Biochemist: Which surface of UPF0147 protein AF_2370.1, from Archaeoglobus fulgidus, does this antibody Fv cover?

The target sequence is: MRSMAKKGLEEVLETLDRIIHDETVPRNVRRVASEIKEKLTTTDEVSLEAASAISVLEDISADPNLPMHVRTMIWNLTSQLERISVE

The starting Fv is: VH: EVQLVQSGAEVKKPGASVKVSCKASGYTLTNAAIHWVRQAPGQGLEWIGGIIPSLGLTKYRQKFQGRVTMTADTSTSTVYMELSSLRSEDTAVYYCAREEERDDGTSSGDVLAVWGQGTLVTVSS VL: DVQVTQSPSSLSASVGDRVTITCRSSQSLLTQSGKNALSWYLHKPGKAPQLLIYEASKRASGVPDRFSGSGSGTDFTLTISSLQPEDFATYYCMQRKRLPLTFGQGTKVEIK

Modelled complex:
């Protein structure tokens, strides 16, 4: 059963779009954000895909060479994802 | 040069709240996260949560969700952790810690490089 | 949550001894860039914890050469090559691949 947390998902997709179109974000991170967006928009299991996305994003944010402002964006995105992953 | 200075010891009764401050000196609060970690008597270190002060973005360990609130006042370079509905098992030394901030603007992935001196919170009847 | 487990829980050693502490993770701490998201801390009573090692093997600024870290994936080691009187403390590993941040239970090193 899919949660009707439609507002939460819209917030996540908006944040993903900001990341995807931000040239200060490394290309590999923008590519991962695009992949997450595609999965979230095509899945029947939004909360499961959100949990998967958190895992991928945390792996990226553990990278010591990541620009700090990008880690901040990921922190925000994973917080948004956490709210919909429990639904 | 960089220091985190915490507020003084607190004694509280069960059911009360405590708010511990952590003031950064020697630098301005940035996008680097400030984490809170506690140690109860005879126990190890336990992460409570963290805050990115510039945006007020917080993450909390699940067991504290609903009882902890972290805030930042960037004008005074201070972060706060408030823990409510205190129980005797909340007696601990509470530390704030900042992740490493490199010269090139990169993060070291939440490596806790700078620690405050600790704040003893005692919860007793 | 990612669990990290230290061994031993305590040990006694003499000044000059080589001390080895292990940390084992319930899942790999290797990141996509090939770095391990594991750090080691020293904690003395009445003092703040002090970062010793980050990325499994890199010494933090000001940390003496006698401290070294090794390992990758799930198995990590902190070594003190020649124990000094100031090294009696409790040592913790911490993982940062997943939130919540989690610490090992600690290893108390007593000098005798």
């Amino acid at each position: 059963m899919r949660s009707m947390a439609k507002k939460g998902l819209e917030e996540v997709l908006e944040t993903l779009d900001r990341i995807i179109h931000d040239e200060t974000v490394p290309r590999n991170v923008r590519r991962v954000a695009s992949e997450i967006k595609e999965k979230l928009t095509t899945t029947d299991e939004v909360s499961l895909e959100a949990a998967s996305a958190i895992s991928v994003l945390e792996d990226i944010s553990a990278d010591p060479n990541l620009p700090m402002h990008v880690r901040t964006m990921i922190w925000n995105l994973t917080s948004q994802l956490e709210r919909i992953s429990v639904e | 040069e960089v220091q985190l200075v915490q507020s003084g010891a607190e004694v509280k009764k069960p059911g009360a709240s405590v708010k511990v401050s952590c003031k950064a000196s020697g630098y301005t609060l940035t996008n680097a996260a400030i984490h809170w970690v506690r140690q109860a008597p005879g126990q190890g270190l336990e992460w409570i949560g963290g805050i990115i002060p510039s945006l007020g973005l917080t993450k909390y360990r699940q067991k504290f969700q609903g009882r902890v609130t972290m805030t930042a006042d960037t004008s005074t370079s201070t972060v706060y952790m408030e823990l409510s509905s205190l129980r005797s098992e909340d007696t601990a030394v509470y530390y704030c810690a900042r992740e490493e901030e490199r010269d090139d603007g990169t993060s070291s992935g939440d490596v806790l490089a700078v620690w405050g001196q600790g704040t003893l919170v005692t919860v007793s009847s | 949550d990612v669990q990290v487990t230290q061994s031993p829980s305590s040990l006694s050693a003499s000044v000059g001894d080589r001390v080895t502490i292990t940390c084992r993770s319930s899942q790999s701490l290797l990141t996509q860039s090939g770095k391990n998201a594991l750090s080691w801390y020293l904690h003395k009573p009445g003092k703040a914890p002090q970062l010793l090692i980050y990325e499994a093997s890199k010494r933090a600024s000001g940390v003496p050469d006698r401290f070294s870290g090794s390992g990758s994936g799930t198995d990590f080691t902190l070594t003190i090559s020649s124990l000094q009187p100031e090294d009696f403390a409790t040592y913790y590993c911490m993982q940062r691949k997943r939130l919540p941040l989690t610490f090992g239970q600690g290893t108390k090193v007593e000098i005798k």

Structural biologist: It covers two helical stretches and the loop between them. The complexes are computed, and every outcome comes from assessing their modelled interfaces, not from measurement. Numbering is sequential along each chain, and I mark antibody residues as heavy or light.

Biochemist: With the starting Fv as the reference, what does light T31R do?

Structural biologist: It is predicted to be damaging. In CDR-L1, threonine rests against target Ala62, while arginine also reaches Glu58 and forms a salt bridge with Asp59. However, light Ser33 and Lys35 lose their contacts with the target loop, which may outweigh those gains.

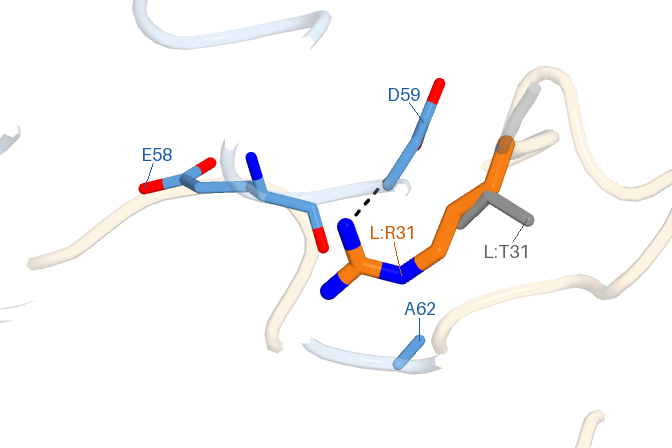
Light T31R, with the old side chain gray, the new one orange, and target Glu58, Asp59 and Ala62 blue. These views use one predicted model apiece and draw its polar contacts as dashes; the text counts only contacts that most of the models share.

Biochemist: And heavy I52E, in CDR-H2?

Structural biologist: The modelled interface deteriorates. Both side chains lie against target Thr72 and Trp75, but a carboxylate probably suits this largely nonpolar patch less well. Heavy Leu55 also loses contact with target Thr72.

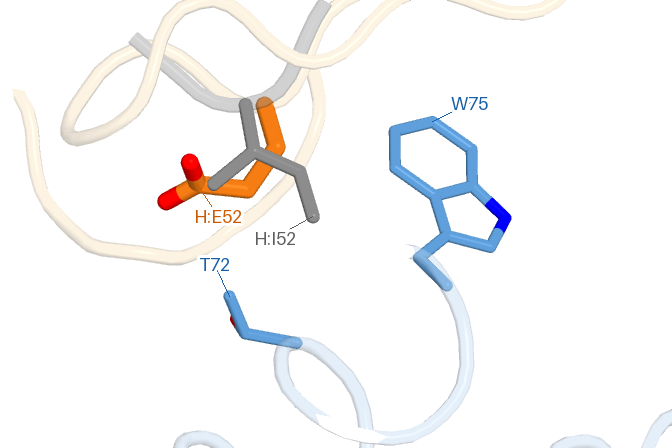
Heavy I52E beside target Thr72 and Trp75.

Biochemist: What about heavy D110N, in CDR-H3?

Structural biologist: This mutant is a better predicted binder and becomes the reference. Neither residue touches the target consistently, although light Arg96 gains a hydrogen bond to the backbone of target Ala62. Removing the charge may help indirectly.

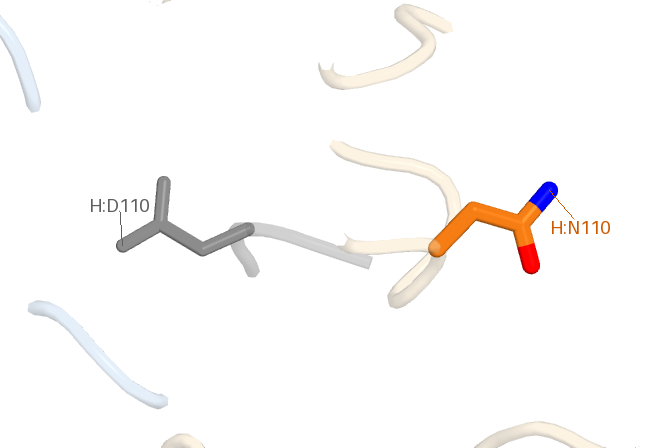
Heavy D110N, with no target residue close enough to show.

Biochemist: How does heavy E99S fare in the same loop?

Structural biologist: It is predicted to be severely damaging. Glutamate forms a salt bridge with target Arg71, and with serine the antibody cannot be placed reliably. That suggests the charge pair anchors the complex.

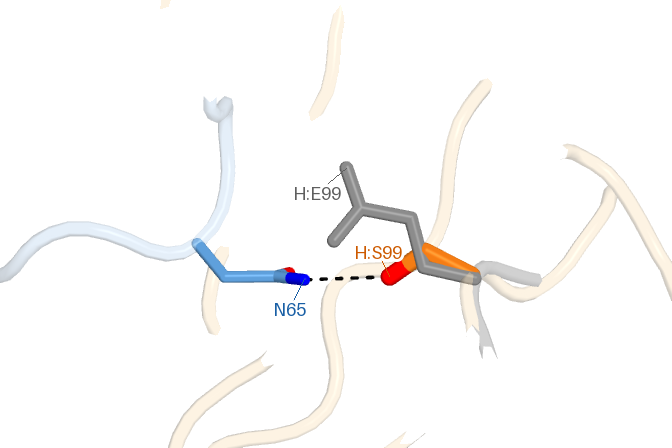
Heavy E99S, shown with target Asn65.

Biochemist: What happens with heavy N31F, in CDR-H1?

Structural biologist: The substitution is predicted to be tolerated, and the reference stays. Like asparagine, phenylalanine only grazes target Met68 and Thr72, so the ring appears to add little.

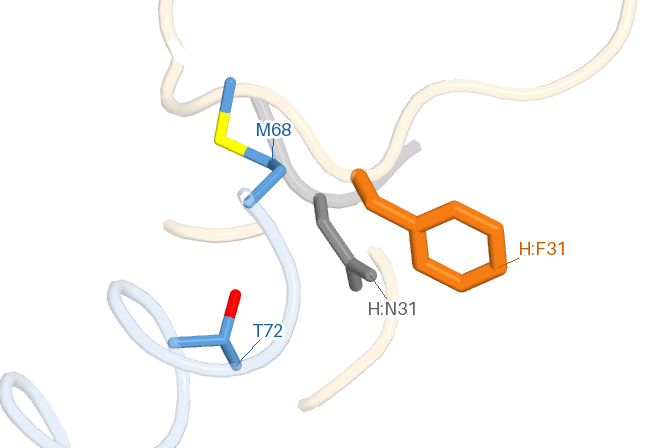
Heavy N31F near target Met68 and Thr72.

Biochemist: And heavy G105S, in CDR-H3?

Structural biologist: Predicted binding hardly changes, so glycine remains. Its backbone hydrogen bond with target Met68 gives way to glancing contacts from serine. Gains elsewhere, including heavy His35 against target Trp75, may compensate.

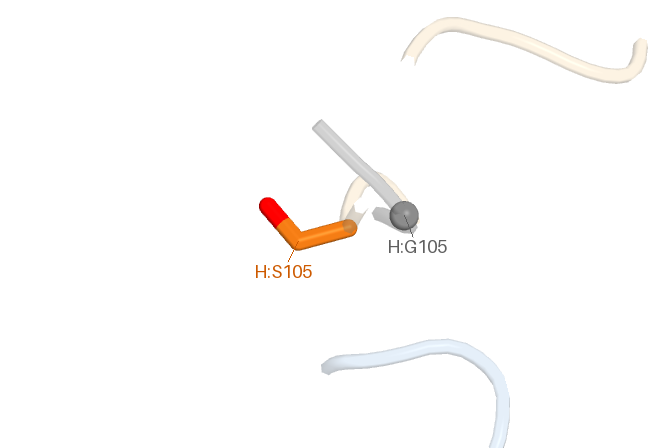
Heavy G105S, with no target residue drawn.

Biochemist: What does heavy K59I do in CDR-H2?

Structural biologist: The modelled interface deteriorates sharply. Lysine lies against target Trp75, hydrogen-bonds to Thr78 and forms a salt bridge with Glu82. Isoleucine still touches that helix but makes neither polar interaction, and packing alone seems a poor replacement.

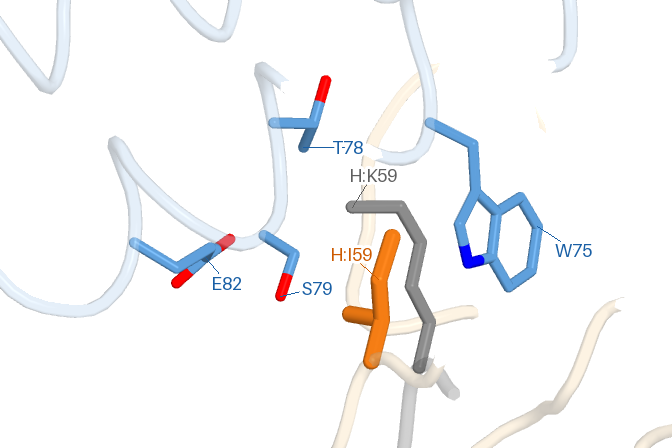
Heavy K59I with target Trp75, Thr78, Ser79 and Glu82.

Biochemist: What about heavy N31L + N110Y?

Structural biologist: The pair is predicted to be advantageous and becomes the reference. Where asparagine made only faint contact, heavy Leu31 settles against target Met68 and His69, and its backbone hydrogen-bonds to Arg71. Heavy Tyr110 reaches target Trp75, adding packing and a hydrogen bond that asparagine lacked. Either could help, but neither is tested alone.

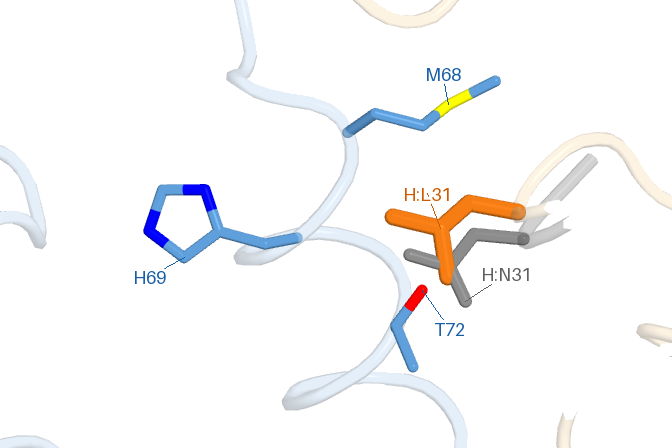
Heavy N31L beside target Met68, His69 and Thr72.

Biochemist: How does heavy K59N + light K35N compare with that?

Structural biologist: It is a poorer predicted binder. Heavy Asn59 still touches target Trp75 but loses lysine's hydrogen bonds and its salt bridge to Glu82. Light position 35, in CDR-L1, contacts target Pro64 either way. Given heavy K59I, I suspect the heavy substitution, though this pair cannot establish that.

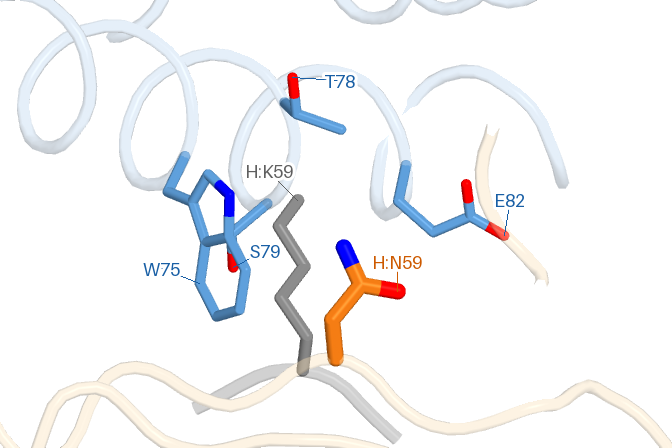
Heavy K59N with target Trp75, Thr78, Ser79 and Glu82.

Biochemist: And heavy K59R + S107W?

Structural biologist: The modelled interface is about as good as before, and neither is kept. Arginine retains the salt bridge to target Glu82 and adds one to Glu58. In CDR-H3, tryptophan keeps serine's backbone bond with target Leu66 and spreads onto Ser61 and Met68. Lost hydrogen bonds, including that from heavy Tyr110 to target Trp75, may offset these additions.

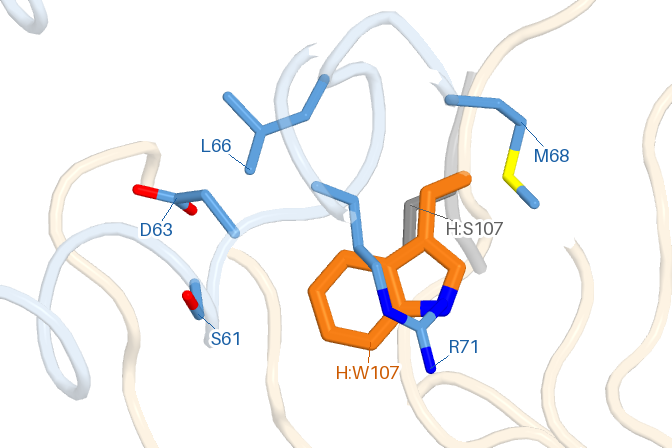
Heavy S107W among target Ser61, Asp63, Leu66, Met68 and Arg71.

Biochemist: What does the neighbouring heavy T106Y do?

Structural biologist: It is predicted to be neutral, leaving the reference unchanged. Tyrosine keeps threonine's contacts with target Asn65 and Leu66 and adds Pro67. Meanwhile, light Arg98 loses its salt bridge to target Asp59, perhaps cancelling any benefit.

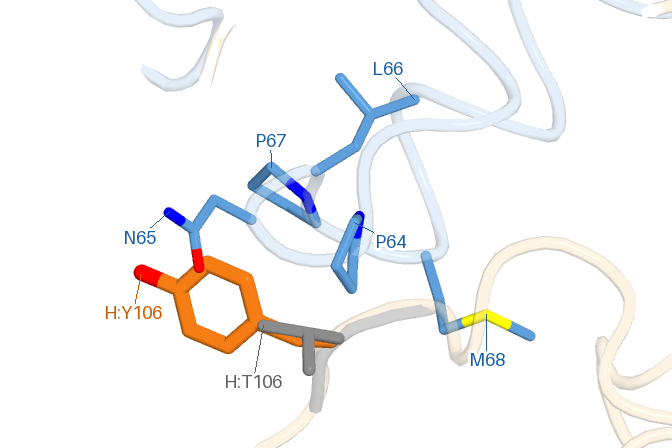
Heavy T106Y along target Pro64 to Met68.

Biochemist: And heavy T106G + light T31V?

Structural biologist: Together they are predicted to be tolerated, but are not carried forward. Glycine merely brushes the target loop that threonine rested on, while valine preserves the contacts with target Ala62 and Asp63. Neither threonine appears essential.

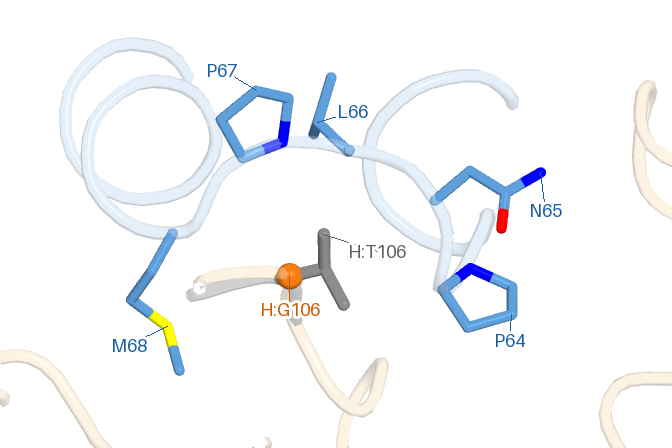
Heavy T106G along target Pro64 to Met68.

Biochemist: How does heavy L31F fare?

Structural biologist: It is probably a poorer predicted binder, so leucine stays. Phenylalanine keeps the contacts with target Met68 and His69 and adds Thr72, but the backbone hydrogen bond to Arg71 disappears. As with heavy N31F, a ring brings no evident benefit here.

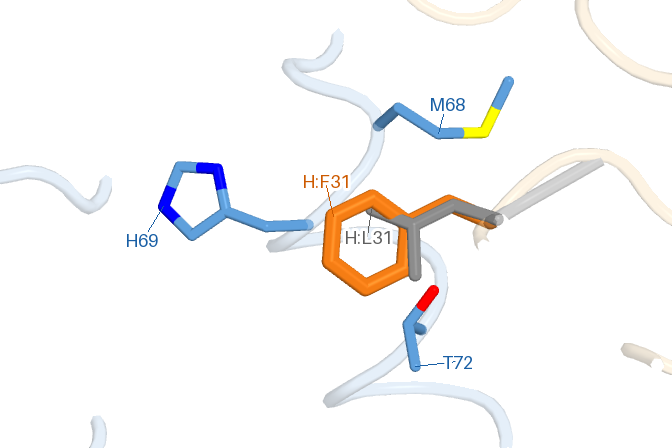
Heavy L31F beside target Met68, His69 and Thr72.

Biochemist: What about heavy L55E, in CDR-H2?

Structural biologist: The modelled interface improves slightly, making this mutant the reference. Leucine and glutamate both lie against target Thr72, so the contacts do not explain the gain.

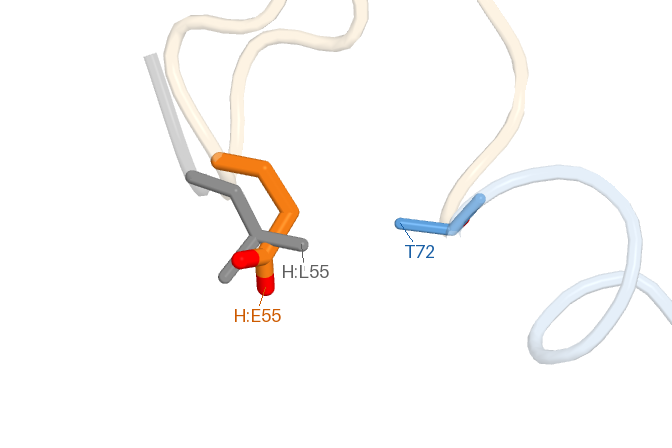
Heavy L55E beside target Thr72.

Biochemist: And heavy S107I?

Structural biologist: Predicted binding is much the same, and serine is retained. Isoleucine adds contact with target Met68 and keeps the backbone hydrogen bond to Leu66. Serine, tryptophan and isoleucine all make that bond, suggesting the main chain matters more than the side chain here.

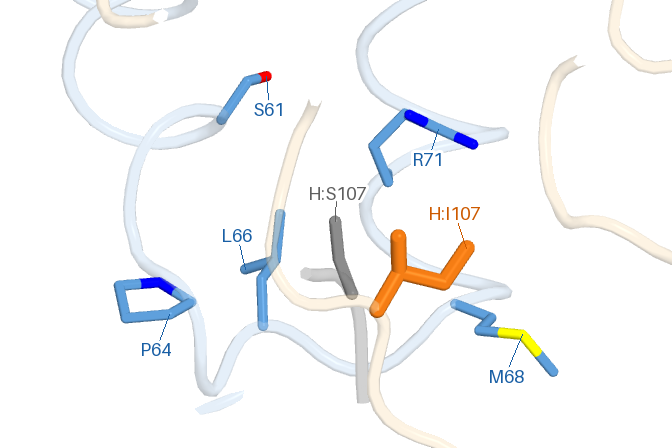
Heavy S107I among target Ser61, Pro64, Leu66, Met68 and Arg71.

Biochemist: Which design is best overall?

Structural biologist: The one carrying heavy N31L + L55E + D110Y, with the light chain unchanged. It is a far better predicted binder than the starting Fv, and its interface is modelled with confidence.

Its sequence is: VH: EVQLVQSGAEVKKPGASVKVSCKASGYTLTLAAIHWVRQAPGQGLEWIGGIIPSEGLTKYRQKFQGRVTMTADTSTSTVYMELSSLRSEDTAVYYCAREEERDDGTSSGYVLAVWGQGTLVTVSS VL: DVQVTQSPSSLSASVGDRVTITCRSSQSLLTQSGKNALSWYLHKPGKAPQLLIYEASKRASGVPDRFSGSGSGTDFTLTISSLQPEDFATYYCMQRKRLPLTFGQGTKVEIK

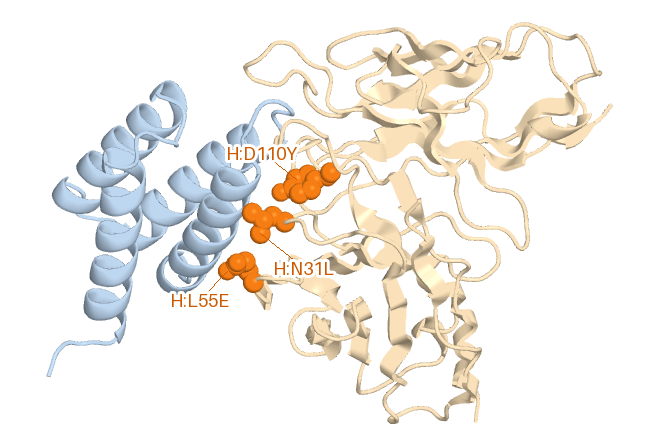
The final complex, with the target pale blue, the antibody pale orange, and the side chains from heavy N31L + L55E + D110Y as orange spheres.

Biochemist: So what does this target want from a binder?

Structural biologist: The predictions chiefly favor two charge pairs: heavy Glu99 with target Arg71, and a long, positive side chain at heavy 59 with target Glu82. Lysine serves there, and arginine may too. They also favor hydrophobic heavy Ile52 against target Thr72 and Trp75 and, jointly, heavy Leu31 and Tyr110 against target Met68 and Trp75, respectively. Glutamate is slightly preferred at heavy 55.

Around the target loop, heavy 105 and 107 supply backbone hydrogen bonds, while the light chain covers target Ala62 to Pro64 and pairs its own Arg98 with target Asp59. Extra bulk at heavy 105 to 107 brings no clear gain. The predictions disfavor breaking either heavy-chain charge pair, placing glutamate at heavy 52 or arginine at light 31, and keeping aspartate at heavy 110.